The target is an OmpR/PhoB-type domain-containing protein from Reticulibacter mediterranei, and the sequence used may cover just one of its domains.

Target sequence: MFLENATLQETLQRTSWKSYEVFLLEAAHTLFIYDPAHETLFHINTTPNEFLILTRLLHAPPREVIPFQELFPFASEQAGGSPAPLQRHISRLKKKLPSHWIISCETWFGYYLWERAS

The binder is a 119-residue nanobody, numbered sequentially along its chain rather than by an antibody scheme.

Starting nanobody: QVQLQESGGGLVQAGGSLRLSCAASGTTFSEYGDGWYRQAPGKQREWVAGINWRGRTRYADFVKGRFTISRDNAKNTVFLQMNSLKPEDTAVYYCNRPLRGSMGDGGPWGKGTQVTVSS

The two are predicted to dock like this:
Amino acid sequence: MFLENATLQETLQRTSWKSYEVFLLEAAHTLFIYDPAHETLFHINTTPNEFLILTRLLHAPPREVIPFQELFPFASEQAGGSPAPLQRHISRLKKKLPSHWIISCETWFGYYLWERAS
Amino acid sequence: QVQLQESGGGLVQAGGSLRLSCAASGTTFSEYGDGWYRQAPGKQREWVAGINWRGRTRYADFVKGRFTISRDNAKNTVFLQMNSLKPEDTAVYYCNRPLRGSMGDGGPWGKGTQVTVSS
């Protein structure tokens, strides 16, 4: 009798943000972002923390400010400001997004995702 | 380029009120926030309240509705109305004017005003 080998299962989730179709591969911490207007597909590899942050932003409307604790709930926060680990993850994540996708800080409040007009 | 000066501190009995002011002078960028921080002896400086460039406000949890930050743009002045004061509120209070989108804990800073709450 063979013991069943563990297999890696990719859980694919689909969501939308503005006109984009977004595909989330949770186990691989990977996103595919499809822009149907320009027929363009972006492939984004993230760290586990970057994946959590981006996923939370994507499940909110554009420009909706997401509190720091909702983006990085296990870090002790400096009062008022974004925790240093969160700042570092955001800085790295910004470099992985489509160039017209912007993450901005609302000082003392949180971060929000928006799209610069092309 | 902007200089900040706090005033309105002093000695007050527990349960009392004080209104702190932060007067700004010099050249100001159009998109900034205004914040209040405090530092008690032997403790780290901690955030109290902020008002962002759009006028939205946020408060530290310990404030629990007792303090109100406000801004008078015509006078280039920011206020902190402090009600129901407790001895634990004793500290030097500082205002700052961080750039929009910054972490909020940067300058420029005022020189501070002492608030002392007696039991």

The site takes in the target's Thr107 and Trp108, in a loop flanked by strand residues Cys105, Glu106 and Phe109. Other loops contribute Ala79 and Gly80, and a helix supplies Gln87. All structures and binding outcomes here are computed, and no experiment supports them.

At the start, the binder's framework Tyr37 hydrogen-bonds to the target's Trp108, while framework Trp47 lies against Ala79, Gly80 and Trp108. From CDR2, Asn52 hydrogen-bonds to Glu106, Arg58 bonds to the target backbone, and both join Arg56 against Phe109. From CDR3, Pro98 meets Trp108, the backbones of Gly101 and Ser102 bond to Thr107, and Met103 reaches Gln87. Each step swaps binder residues in the incumbent, the best design so far, and is judged against it.

## Step 1: R58V

With R58V in CDR2, computed binding goes down. The binder's Arg58 hydrogen-bonds to the backbone of the target's Gly80 and Trp108 and lies against Trp108 and Phe109. Valine keeps the nonpolar contacts but cannot make those bonds, and the binder's Trp47 loses touch with Ala79. The shorter reach and missing bonds may both contribute.

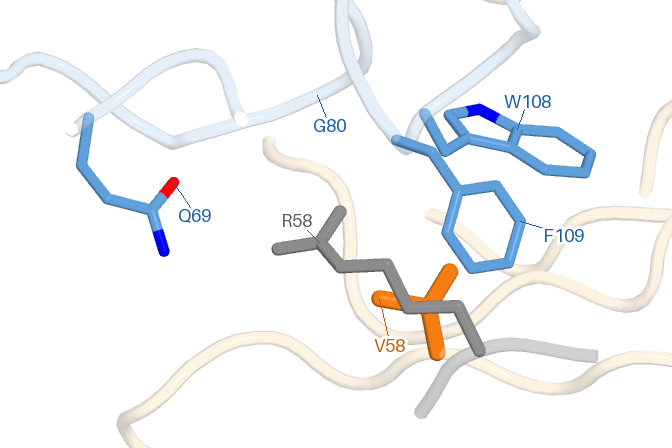
R58V beside the target's Gly80, Trp108 and Phe109, with the old side chain gray, the new one orange and target residues blue. Only one of the repeated predictions is pictured each time, with dashes for its possible hydrogen bonds; only those that persist from model to model count as bonds in the text.

## Step 2: D105E

D105E in CDR3 is computed to be strongly unfavorable. The binder's Asp105 has no persistent contact with the target, yet lengthening it by one carbon leaves the model unable to place the nanobody reliably. The contacts do not explain this.

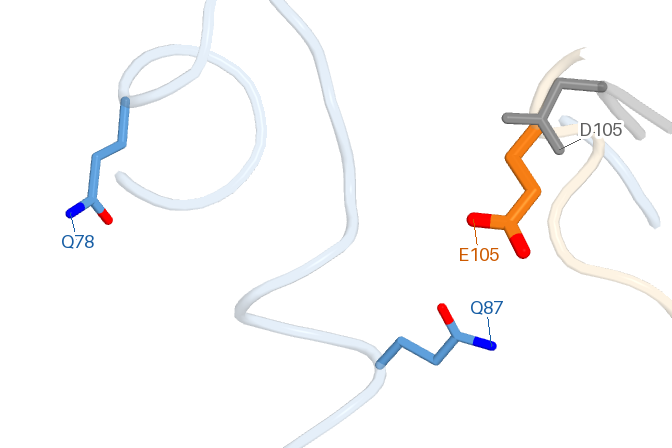
D105E with the target's Gln78 and Gln87.

## Step 3: G33F

G33F in CDR1 lowers predicted affinity. The binder's Gly33 only grazes the target's Trp108, whereas phenylalanine rests against both Thr107 and Trp108. More contact is not enough, perhaps because so large a ring fits awkwardly here.

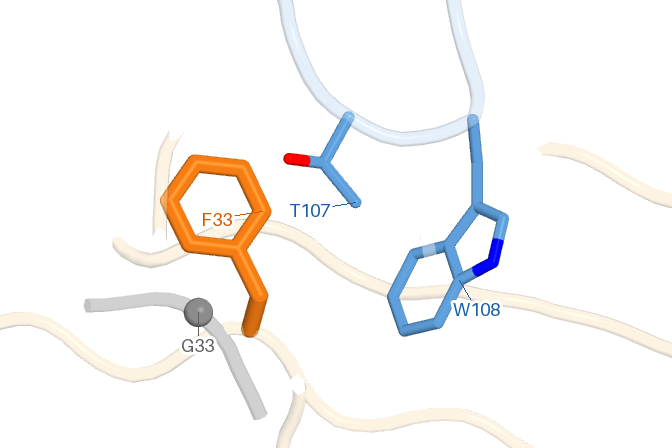
G33F next to the target's Thr107 and Trp108.

## Step 4: D34S

After D34S in CDR1, the modelled interaction gets weaker. Aspartate and serine both merely brush the target's Trp108, and the binder's Asn52 even gains contact with Glu106. Nothing in these contacts accounts for the drop.

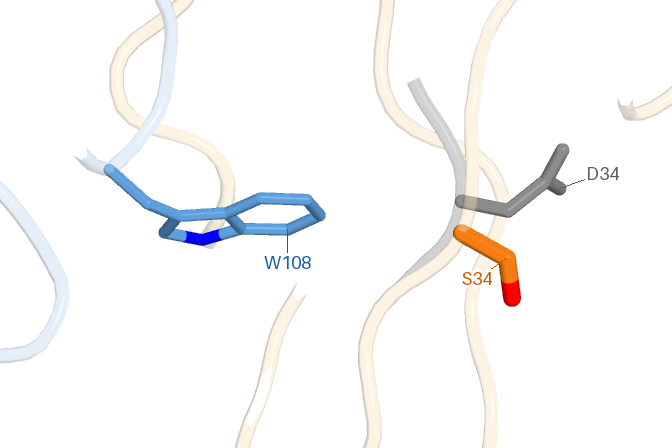
D34S and the target's Trp108.

## Step 5: R58S

The R58S variant is far less likely to bind, by the model. No dependable placement emerges. Serine is too short to reproduce arginine's bonds to the target backbone and offers less nonpolar surface than valine for Trp108 and Phe109, which may be why it fares worse still.

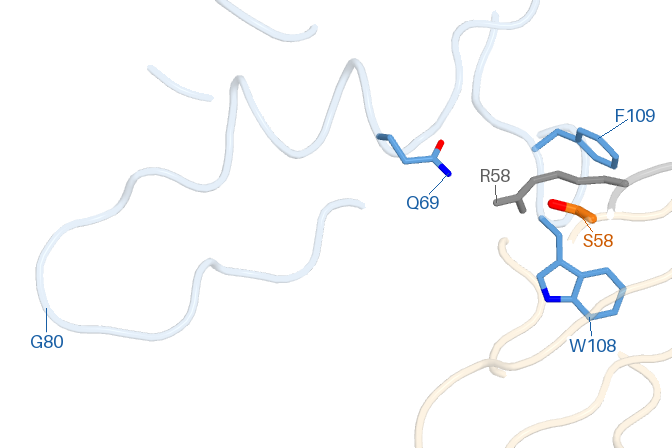
R58S near the target's Gly80, Trp108 and Phe109.

## Step 6: R58M

R58M leaves computed binding about level, so the incumbent stays. Methionine keeps contact with the target's Trp108 but gives up Phe109 and the backbone bonds, and the nanobody shifts. Its Arg56 gains a salt bridge to Glu106, and its Met103 meets Phe68 and forms a backbone-to-backbone bond with Trp108. Meanwhile its Trp47 leaves Ala79 and Gly80, and its Asn52 leaves Phe109. A long, flexible side chain seems to permit a different arrangement of similar worth.

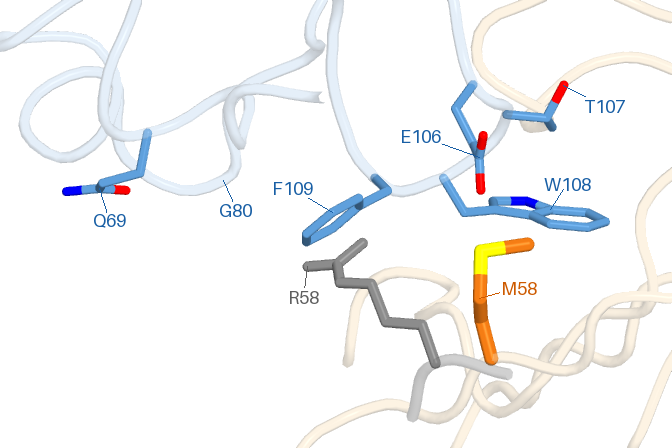
R58M among the target's Gly80, Glu106, Trp108 and Phe109.

## Step 7: N52Q, P98Y and S102R

Combining N52Q, P98Y and S102R makes predicted affinity much lower. In the incumbent, Asn52 bonds to the target's Glu106, Pro98 sits against Trp108, and the Ser102 backbone bonds to Thr107. All three replacements are larger, and the model cannot settle on a binding arrangement. Crowding is plausible, but this step cannot single out a swap.

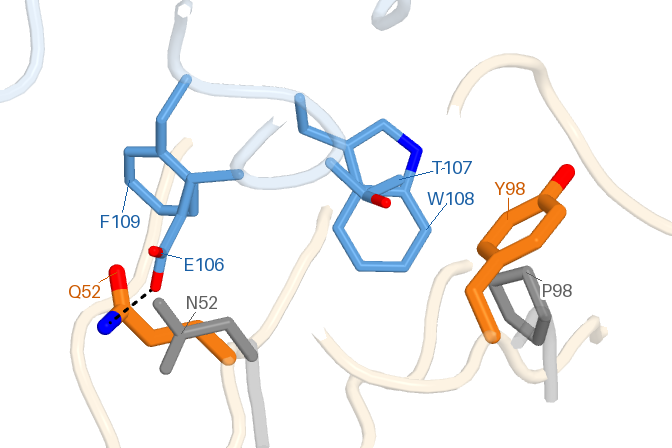
N52Q and P98Y with the target's Glu106, Thr107, Trp108 and Phe109.

## Step 8: P98F

P98F in CDR3 sends computed binding sharply down. The binder's Pro98 holds a compact ring against the target's Trp108 and restricts its own loop's backbone. Phenylalanine adds bulk and removes that restraint, and either could explain why its placement becomes uncertain.

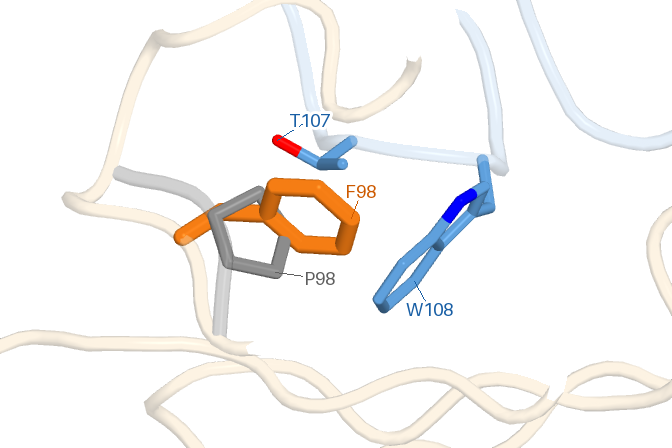
P98F laid onto the earlier design's pose, beside the target's Thr107 and Trp108.

## Step 9: G50T

With G50T in CDR2, the modelled interaction gets much weaker. The binder's Gly50 makes only glancing contact with the target's Trp108, and the threonine variant finds no trustworthy position. There may simply be no room for a branched side chain.

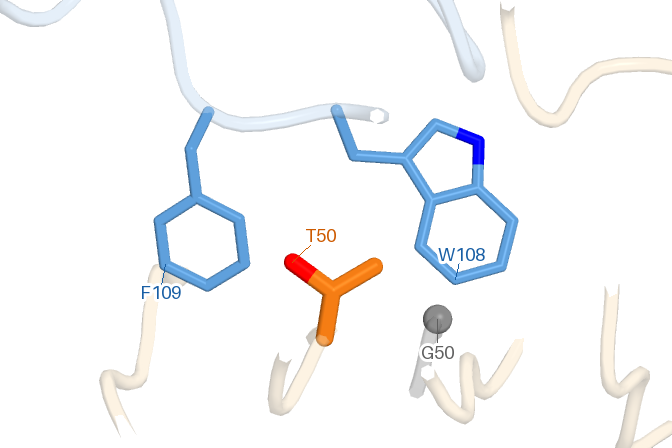
G50T near the target's Trp108 and Phe109.

## Step 10: G33S

G33S raises predicted affinity, and this design becomes the incumbent. Where glycine skims the target's Trp108, serine sits properly against it. Set beside the phenylalanine result, this suggests a small gap that a modest side chain can fill.

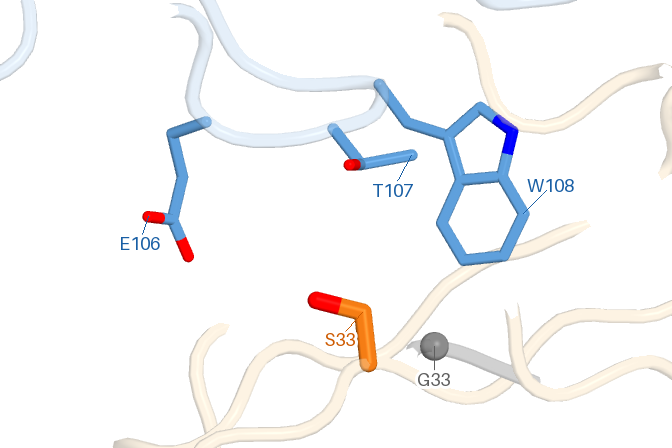
G33S with the target's Glu106, Thr107 and Trp108.

## Step 11: R56K, R58Q and P98M

Together, R56K, R58Q and P98M are computed to be highly unfavorable. They replace both binder arginines lying against the target's Phe109, along with the proline at Trp108, and no reliable complex results. Losing Arg58's backbone bonds or Pro98's rigidity could matter, but the effects cannot be separated.

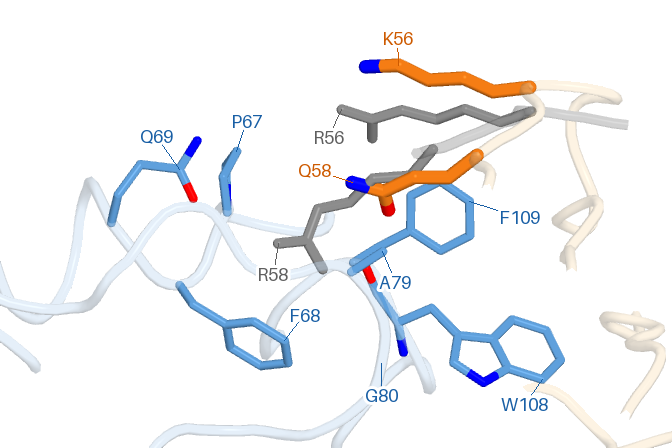
R58Q and R56K around the target's Pro67, Gly80, Trp108 and Phe109.

## Step 12: R56A

Predicted affinity is essentially unchanged by R56A, and the swap is not kept. Alanine still touches the target's Phe109, as arginine does. The useful contact probably comes from the part of the residue nearest the backbone, with the charged tip adding little.

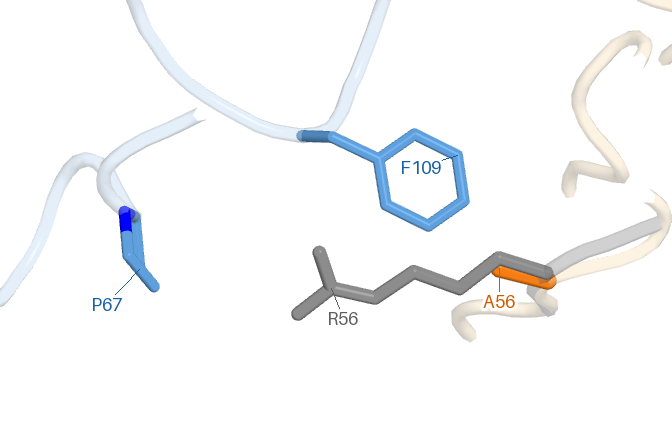
R56A beside the target's Pro67 and Phe109.

## Step 13: T57F, R58Y and N96I

With T57F, R58Y and N96I, the nanobody is much less likely to bind, by the model. Its Thr57 and Asn96 lie at the fringes of the target's Phe109 and Trp108 respectively, while Arg58 bonds to the target backbone. The variant cannot be positioned with confidence. Adjacent aromatic rings may crowd CDR2, though isoleucine could also contribute.

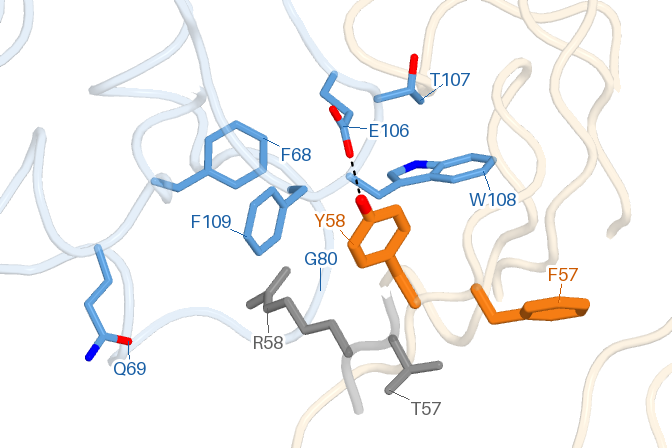
R58Y and T57F with the target's Gly80, Trp108 and Phe109.

## Step 14: D34W, R58M and N96K

Computed binding falls steeply with D34W, R58M and N96K. Tryptophan, for all its size, only brushes the target's Trp108, as aspartate does. Methionine touches Phe109 without arginine's backbone bonds, lysine loses asparagine's faint contact with Trp108, and the binder's Gly101 no longer bonds to Thr107. R58M alone is neutral in the starting design, so suspicion falls on the other swaps or the combination.

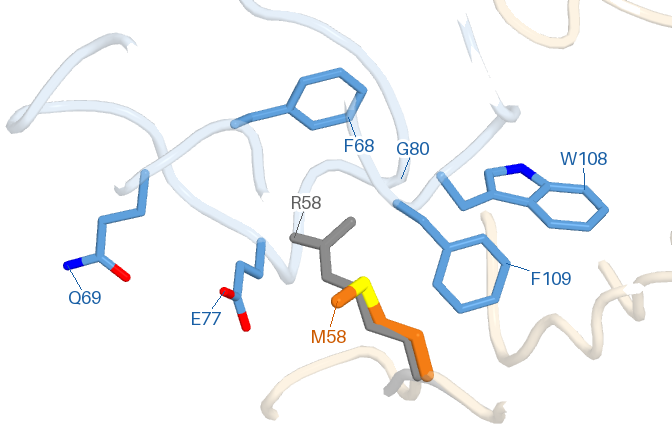
R58M near the target's Gly80, Trp108 and Phe109.

## Step 15: D34L, G50M and R58L

The modelled interaction is far weaker with D34L, G50M and R58L. The binder's Asp34 and Gly50 lightly touch the target's Trp108, with Gly50 also skimming Phe109, and leucine cannot replace Arg58's hydrogen bonds. The model offers no credible placement. The result is consistent with limited room at position 50, but does not isolate it.

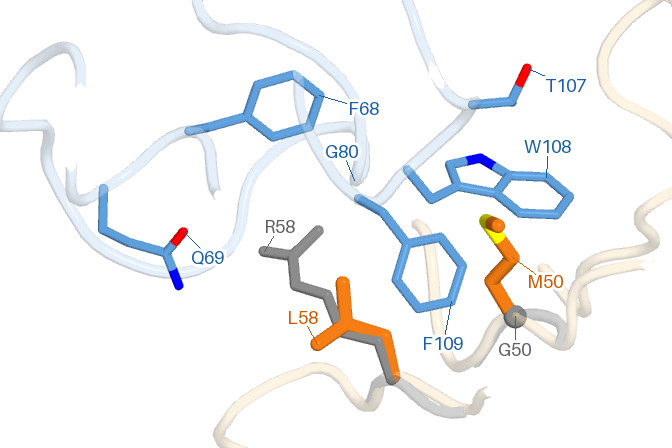
R58L and G50M laid onto the earlier design's pose, with the target's Gly80, Trp108 and Phe109.

## Step 16: S33V, W53Y and M103L

With S33V, W53Y and M103L, computed binding goes up, and all three swaps pass into the new incumbent. Valine extends serine's contact with the target's Trp108 to Glu106 and Phe109. Tyrosine loses the hydrogen bond that the incumbent's Trp53 makes to Glu106, retaining only a light touch. Leucine trades methionine's contacts with Gln87 and Cys105 for marginal ones with Gln87, Thr107 and Trp108, and the binder's Gly101 loses its bond to Thr107. Valine's broader packing is a plausible source of the gain, but no variant tests it alone.

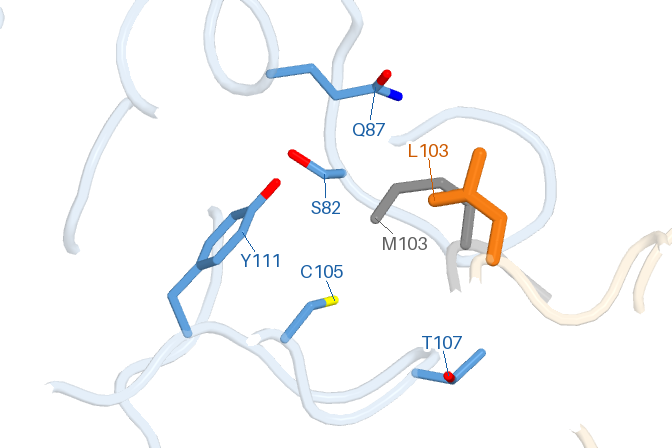
M103L among the target's Gln87, Cys105 and Thr107.

## Step 17: E31K, Y53A and N96Q

E31K, Y53A and N96Q together make little difference to predicted affinity, and the incumbent stands. Lysine and alanine drop faint contacts with the target's Arg63 and Glu106 respectively, while glutamine lies more fully against Trp108 than asparagine does. Either each change matters little or their effects cancel.

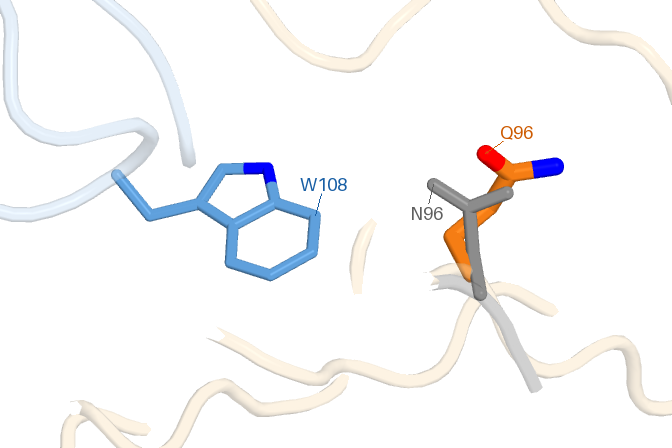
N96Q next to the target's Trp108.

## Step 18: P98Y

On its own, P98Y makes predicted affinity far lower. Tyrosine meets the target's Thr107 and Trp108 just as proline does, and the binder's Arg100 gains a salt bridge to Glu106 and contact with Tyr112. These contacts do not explain the loss. As with phenylalanine, extra bulk or an altered CDR3 shape may be responsible.

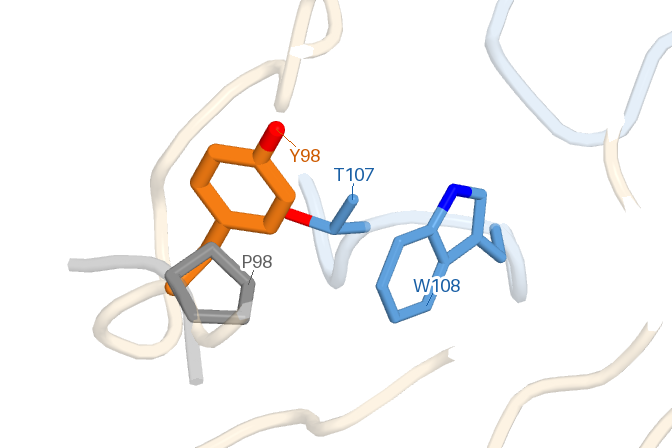
P98Y beside the target's Thr107 and Trp108.

## The resulting design

The best design is that of step 16, which differs from the start by G33V, W53Y and M103L. Its computed binding is far better than the starting nanobody's, although the predicted interface is only moderately confident.

Final nanobody: QVQLQESGGGLVQAGGSLRLSCAASGTTFSEYVDGWYRQAPGKQREWVAGINYRGRTRYADFVKGRFTISRDNAKNTVFLQMNSLKPEDTAVYYCNRPLRGSLGDGGPWGKGTQVTVSS

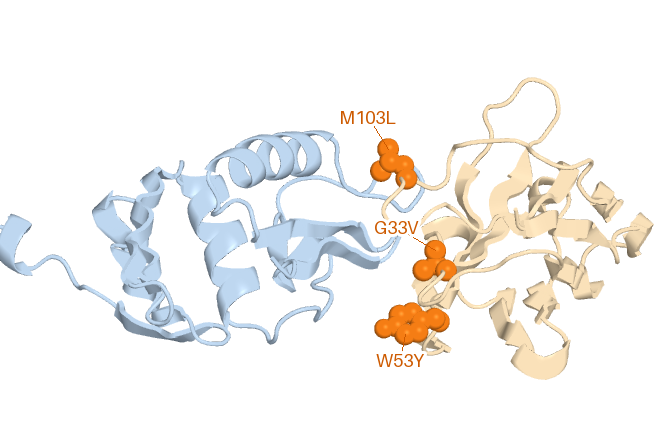
The whole final complex, with the target pale blue, the binder pale orange and side chains that differ from the start as orange spheres.

The predictions favor a binder that closely surrounds the target's Trp108 and covers Phe109. Framework Tyr37 and Trp47 supply a hydrogen bond and aromatic surface at Trp108, Asn52 bonds to Glu106, and the Ser102 backbone bonds to Thr107. None of these is tested alone, so their value is inferred from contacts.

At binder position 33, the model prefers a small side chain: serine helps by itself, valine belongs to the best combination, and phenylalanine hurts. Position 58 suits a long, flexible residue, with arginine reaching the backbone of the target's Gly80 and Trp108 and methionine matching it in a shifted pose. Compact proline is favored at 98 and glycine at 50. The binder's Asp34 and Asp105 are worth keeping, for reasons the contacts do not reveal, while position 56 accepts alanine and positions 31 and 53 appear tolerant.

The predictions argue against aromatic rings at 33 or 98, added bulk at 50, and short side chains at 58. Around the target's Trp108, a close fit appears to count for more than a larger side chain.